A nanobody against a YgiT-type zinc finger domain-containing protein

The surface covered by the nanobody, on this YgiT-type zinc finger domain-containing protein, comprised several strands, their neighbouring loops and one face of a helix. It mixed exposed backbone with nonpolar and charged side chains. All structures and effects described here came from computation, with interfaces scored and no experiments performed.

Target sequence: MKPDRCSFCKGRIVKGETEFMVRVGPELLVIRDIPAYVCEGCGEAYYTPDISRKIDRIMERFHESKLRVHPIAAGELGMQEVQEEIRIPA

Starting nanobody: EVQLVESGGGLVQPGGSLRLSCVGSGRYTYMGIAGWYRQAPGQEPEFLARISQKGNTDYADSVKGRFTISRDLAKSTVYLQMDYLKPEDTAVYYCNAEVGPHRDEAWGQGTQVTVSS

In silico complex, binder last:
Amino acid sequence: MKPDRCSFCKGRIVKGETEFMVRVGPELLVIRDIPAYVCEGCGEAYYTPDISRKIDRIMERFHESKLRVHPIAAGELGMQEVQEEIRIPA
Amino acid sequence: EVQLVESGGGLVQPGGSLRLSCVGSGRYTYMGIAGWYRQAPGQEPEFLARISQKGNTDYADSVKGRFTISRDLAKSTVYLQMDYLKPEDTAVYYCNAEVGPHRDEAWGQGTQVTVSS
């Protein structure tokens, strides 16, 4: 559903595209180039019911390992793990 | 089916600090706009803070400067850092969020915060 105004900042909503990032089990899935209505002020994205159902289906197929995805490089670290490597000399 | 679980509540002395966490769980964990509310017995729920998917924040005047909302999108977690706590901050604290691509509203069960000497 397309709102007349952004529900967060009351900004104008325009047609655009966005990314949807979701954790599926132990993995992180990013769905790019999703048609959406996007707030010009804060960037909130609003999906039509049809697009929302497609996102649901993508998440289901991904969880079932029935989608081919392009792997992307990602890294996760804790700041504490690298304290010596990033120490700033006084 | 997305469930929100708050944690980090407890008993603290006036002037102390607490950090609340709200974790989304389920087969898929996506949280959009998320926020914190509190309710003391016999009172209506009070809005405290909310944060957008892109990190924009909004605070109630009663907590500006003392409470800070933040989030970790990859972990589907929203935080409320509460500093300079006062006895009148005593309440059950609830998180809520829009979950999934349909923006369905979900609420946690609440966590008790008690500020007392």

Residues are numbered sequentially along each chain, without an antibody numbering scheme. Initially, the binder's CDR1 lay against the target strand around V22 and the helix near M59, CDR2 faced target F8 and E44, and CDR3 reached from the helix to target Y46. Each mutant was made from, and compared with, the baseline, meaning the best design up to that point.

1. The CDR3 substitution E98->D was inferior to the starting design by the score. The glutamate had only grazed target S7, and the aspartate, with the same charge but one methylene fewer, made no consistent contact. Reach may have mattered, although so faint a contact explained little.

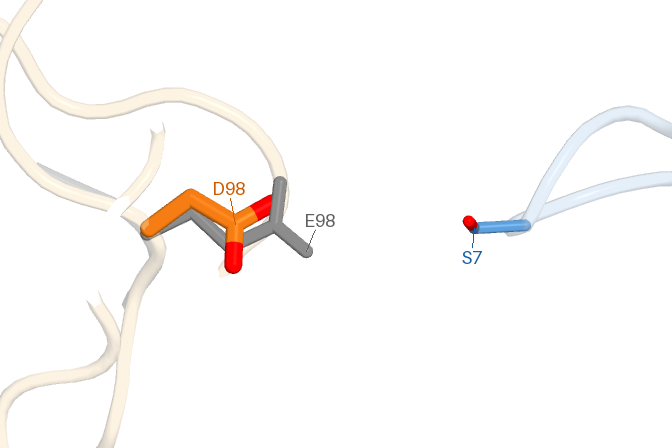
E98->D near target S7, with the old side chain in gray, the new one in orange and target residues in blue. The close-ups each come from a single predicted structure, whose polar contacts are dashed; the text counts only contacts that most of the models share.

2. The mutant T29->W/E98->S was far inferior by the score. Binder T29, in CDR1, had formed a backbone-to-backbone hydrogen bond with target R23, but the mutant could not be placed reliably on the target. A bulky indole might have disturbed that pairing, though its effect could not be separated from the shortening of binder residue 98.

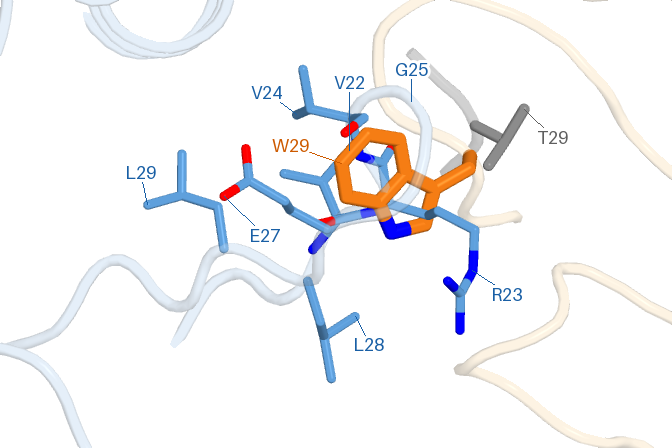
T29->W, overlaid on the earlier design's pose, with target V22 to G25 and E27 to L29.

3. Q53->T, in CDR2, proved superior by the score and became the baseline. The glutamine had hydrogen-bonded to target E44 through its backbone. Threonine kept that bond, added another to E44 and packed against it. A short, branched side chain bearing a hydroxyl probably suited the nearby carboxylate better than a long, flexible amide.

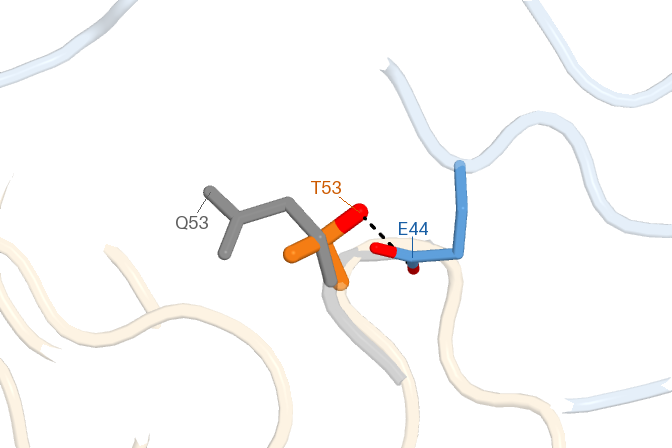
Q53->T beside target E44.

4. With S52->A in the binder's CDR2, the score was essentially unchanged, and the baseline stood. Alanine rested against target F8 and E44 as serine had, suggesting that the hydroxyl was dispensable. Nearby, binder N56 exchanged a hydrogen bond to the backbone of target C42 for packing on that residue, and binder T53 stopped packing on E44.

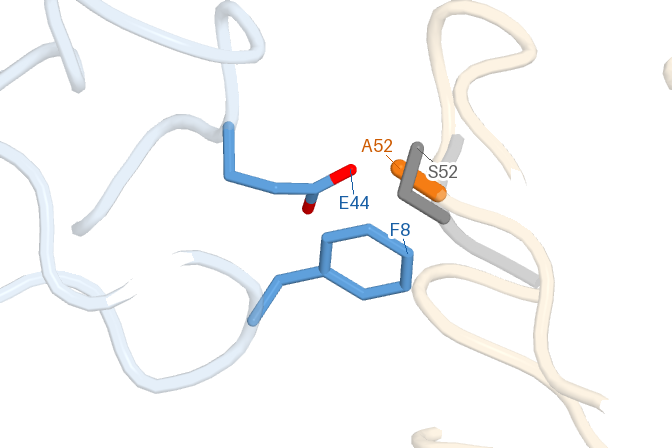
Binder S52->A with target F8 and E44.

5. The pair T29->V/S52->A was superior by the score, and both substitutions were carried forward. Binder V29 retained the backbone bond to target R23, while the CDR2 contacts shifted just as in mutant 4. Since alanine alone had been neutral, the gain pointed to valine, which has threonine's shape with a methyl in place of the hydroxyl. No new contact at binder position 29 accounted for it.

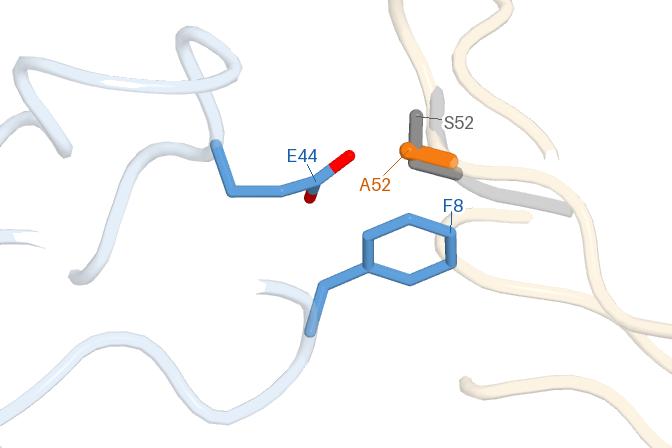
The binder's S52->A substitution against target F8 and E44.

6. By the score, Y30->I/P101->S was far inferior. In CDR1, Y30 had packed on target F20 and V22, whereas isoleucine found no lasting contact. In CDR3, P101 had lain against target F20, S52, I55 and M59; serine added hydrogen bonds to target S52 and D56 but gave up F20 and M59. Binder Y28 also left target V24, and the backbone bond to target R23 disappeared. The new polar contacts apparently could not replace the nonpolar cover and strand pairing.

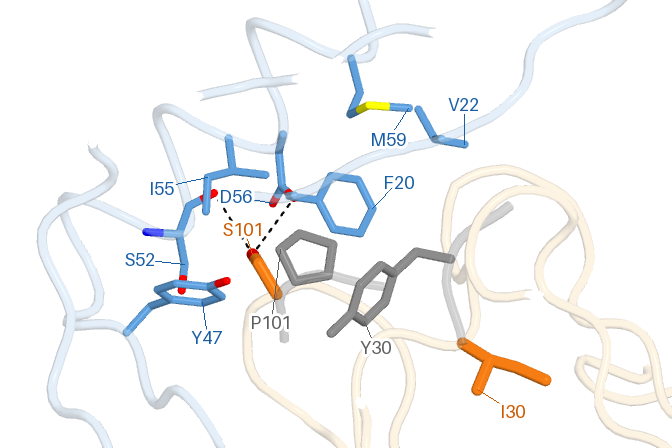
P101->S and Y30->I among target F20, V22, Y47, S52, I55, D56 and M59.

7. The charge reversal R50->E, in CDR2, scored as far inferior. Arginine had hydrogen-bonded to the backbone of target S7 and F8 and packed on F8, and with glutamate no dependable binding arrangement was predicted. A guanidinium donates hydrogen bonds to backbone carbonyls and sits well against an aromatic ring. A shorter carboxylate does neither, which plausibly removed an anchor.

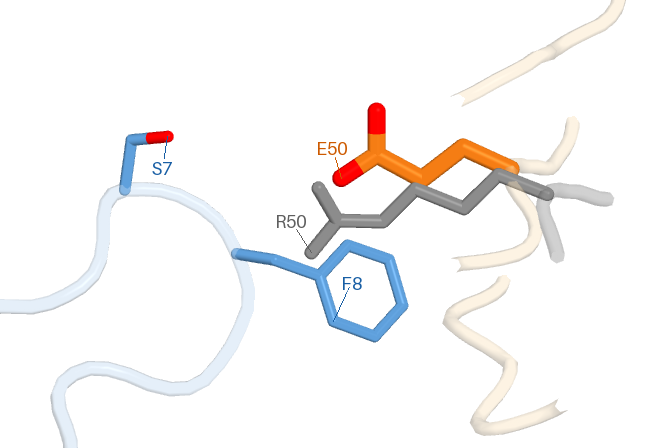
R50->E next to target S7 and F8.

8. Y28->L/P101->H was far inferior to the baseline by the score. In CDR1, Y28 had by now spanned target V24, M59, E60 and H63, of which leucine reached only the first two. Histidine at binder position 101 gained target Y47 and a hydrogen bond to D56 but, like serine, abandoned F20 and M59. Binder Y30 also lost target V22, and binder H102 lost target S52. Either substitution could have thinned the packing enough to matter.

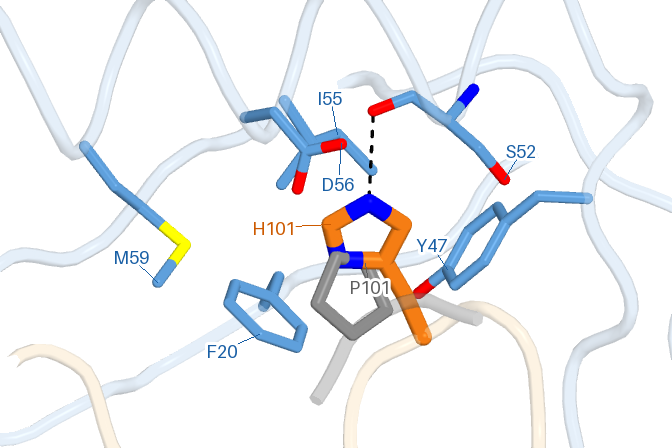
P101->H with target F20, Y47, S52, I55, D56 and M59.

9. The combination Y30->I/P101->H was likewise far inferior by the score. This time binder I30 did pack on target F20 and V22, and on M59 as well, while the histidine again traded F20 and M59 for Y47 and D56. The backbone bond to target R23 was lost, as was the contact of binder A52 with target E44. Filling the nonpolar patch from CDR1 thus seemed insufficient when the surrounding contacts slipped.

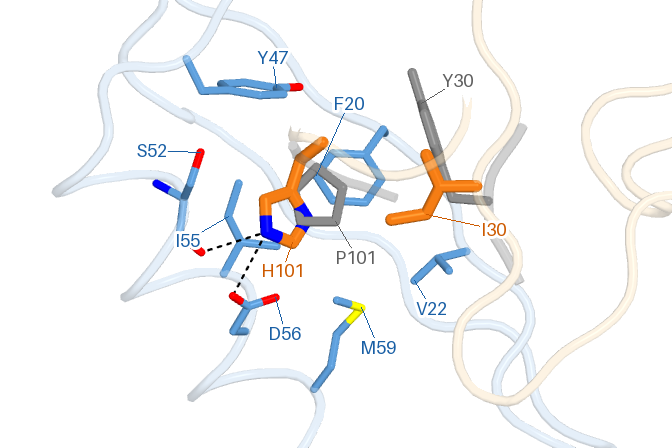
P101->H and Y30->I facing target F20, V22, Y47, S52, I55, D56 and M59.

10. For Y28->F/P101->K, the score showed a far inferior design. Its position on the target was too uncertain for contacts to be assigned. Phenylalanine removed only a hydroxyl, whereas lysine put a long, charged chain where a compact ring had met target F20, I55 and M59. Lysine was chemically the likelier cause, but the pair did not establish this.

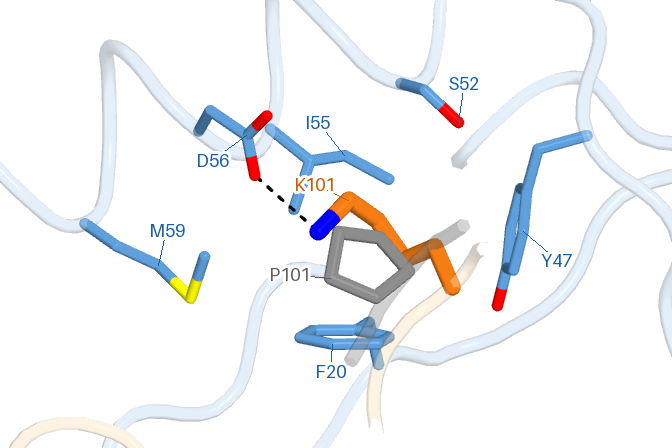
P101->K with target F20, Y47, S52, I55, D56 and M59.

11. I51->S, in CDR2, was about equivalent by the score and was not retained. Both side chains lay at the margin of target F8, and the only addition was binder K54 packing on target C42. Tolerance of so different a residue suggested that this position contributed little directly to the interface.

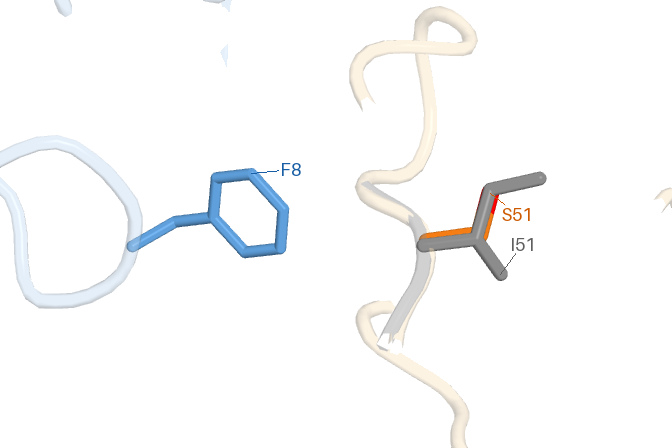
I51->S near target F8.

12. The mutant Y30->F/H102->K came out far inferior by the score. Binder Y30 had covered target F20 and V22, and H102, in CDR3, had packed on target S52 and D56 and hydrogen-bonded to the latter. No trustworthy model of the mutant complex emerged. Although lysine could in principle pair with D56, the loss of the imidazole, the tyrosine hydroxyl or both appeared to outweigh any such attraction.

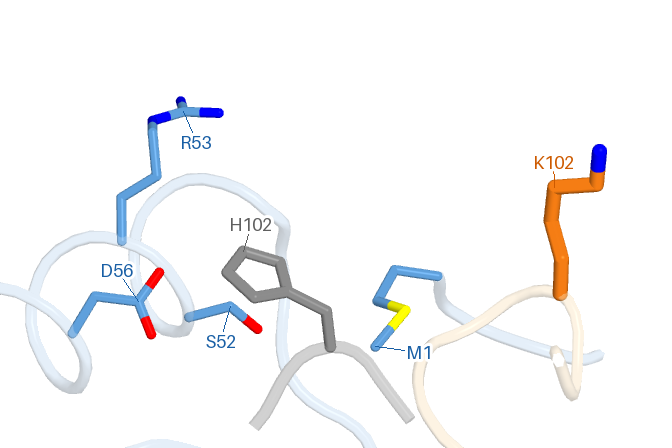
H102->K, superimposed on the earlier design's pose, with target M1, S52, R53 and D56.

13. Y30->E/G100->R was far inferior by the score. The glutamate kept target F20 but lost V22, and the arginine, in CDR3, merely brushed target F20 and Y47, much as glycine had brushed F20. Binder P101 gained target Y47 and lost M59, the bond to target R23 broke, and binder A52 left target E44. A charge on the nonpolar patch, or a loop deprived of glycine's flexibility, could each have been responsible.

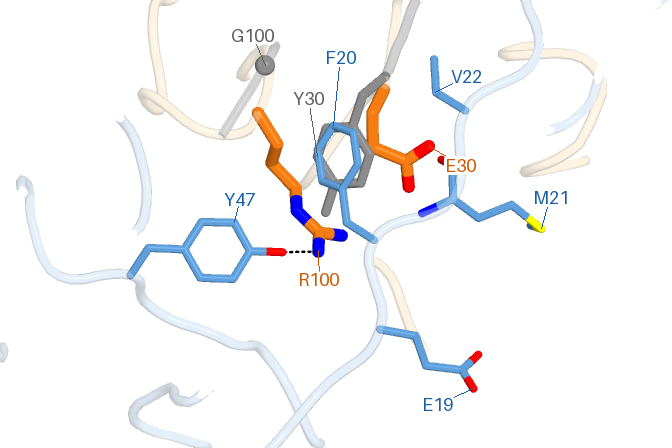
Y30->E and G100->R with target E19, F20, M21, V22 and Y47.

14. The single substitution Y28->R was far inferior by the score. Arginine still touched target V24 and M59 but, like leucine earlier, missed E60 and H63, and it formed no salt bridge with E60. This result isolated binder position 28 and suggested that tyrosine's broad ring bridged strand and helix in a way that a flexible chain could not.

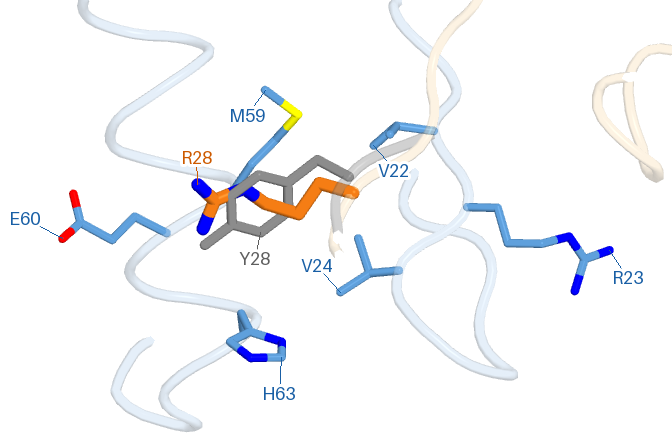
Y28->R among target V22, R23, V24, M59, E60 and H63.

15. M31->I/I51->V was superior by the score and became the new baseline. Binder residue 31, in CDR1, had no persistent target contact in either form, and residue 51 remained at the edge of target F8. The one gain was indirect, as binder T53 again packed on target E44. The substitutions may have adjusted how the loops were supported, but neither could be credited individually.

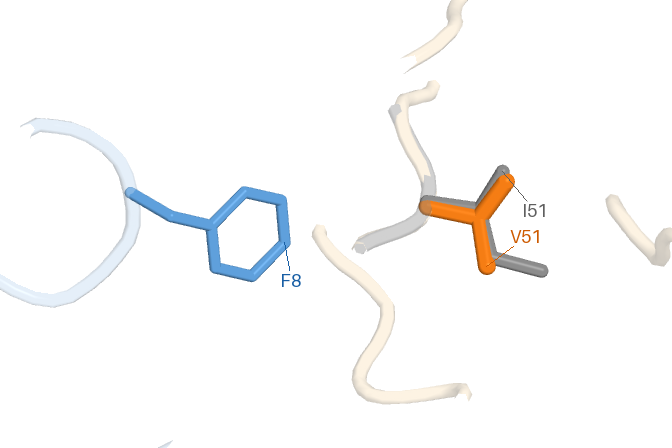
I51->V near target F8.

16. By the score, Y28->L/R50->Y was far inferior. No credible placement on the target was found. The mutant lacked both the ring that had reached target E60 and H63 and the guanidinium that had bonded to the backbone of target S7 and F8. The failure agreed with the single substitutions at these binder positions, although its cause could not be apportioned.

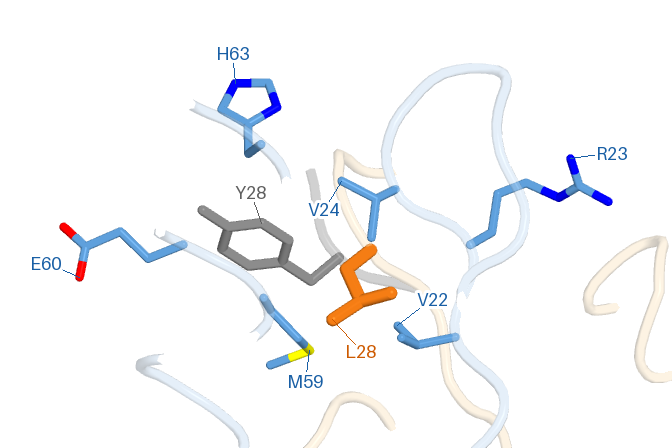
Y28->L, laid onto the earlier design's pose, with target V22, R23, V24, M59, E60 and H63.

17. V29->A was inferior by the score. The backbone bond to target R23 survived, and the binder's framework residue A74 even gained packing on target L28, so the contacts did not explain the decline. Valine's preference over both alanine and threonine suggested that a branched, nonpolar side chain best supported the binder's backbone here.

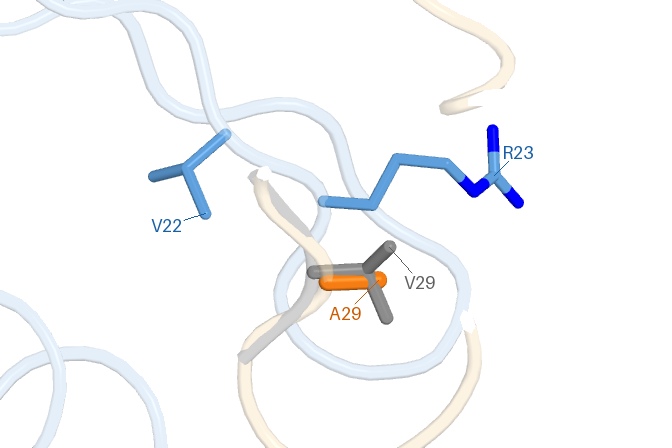
V29->A beside target V22 and R23.

18. The reversion A52->S in the binder left the score about level, and alanine stayed. Packing on target F8 and E44 persisted, while binder N56 lost its packing on target C42. As in mutant 4, the two small side chains appeared interchangeable.

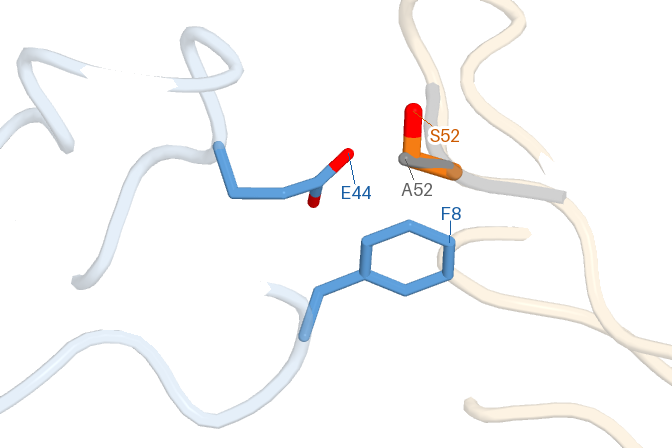
Binder A52->S with target F8 and E44.

The best design overall was mutant 15, carrying T29->V/M31->I/I51->V/S52->A/Q53->T. It was far superior to the starting nanobody by the score, and its interface was predicted with confidence.

Final nanobody: EVQLVESGGGLVQPGGSLRLSCVGSGRYVYIGIAGWYRQAPGQEPEFLARVATKGNTDYADSVKGRFTISRDLAKSTVYLQMDYLKPEDTAVYYCNAEVGPHRDEAWGQGTQVTVSS

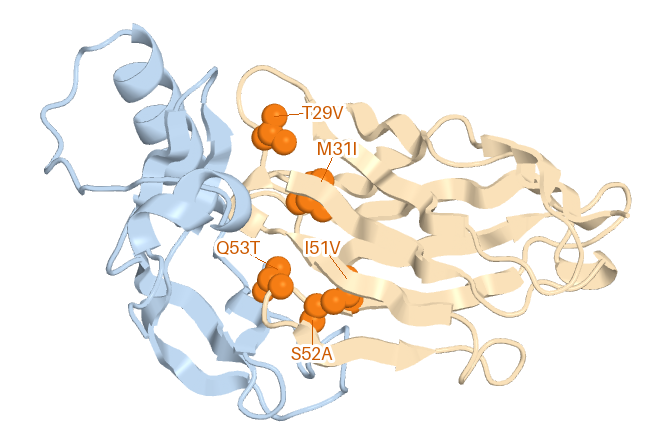
The whole final complex, with the target in pale blue, the binder in pale orange and side chains that differ from the start as orange spheres.

The predictions favored a binder that covered the target's nonpolar surface between strand and helix while hydrogen-bonding to its exposed backbone. The clearest requirements were tyrosine at binder position 28, across target V24, M59, E60 and H63, and arginine at 50, against target S7 and F8. Binder Y30 on target F20 and V22, P101 on target F20, I55 and M59, and H102 at target D56 also appeared worth keeping, although each was changed only alongside another residue. Binder R103, never varied, supplied a salt bridge to target E44.

The predicted gains came from modest changes: threonine at binder position 53 to engage target E44, valine at 29 where the backbone paired with target R23, and I31 together with V51. Binder position 52 accepted either alanine or serine. The predictions argued against reversing the charge at binder position 50, shortening E98, replacing the tyrosine at 28, or trading the packing on target F20 and M59 for additional polar contacts.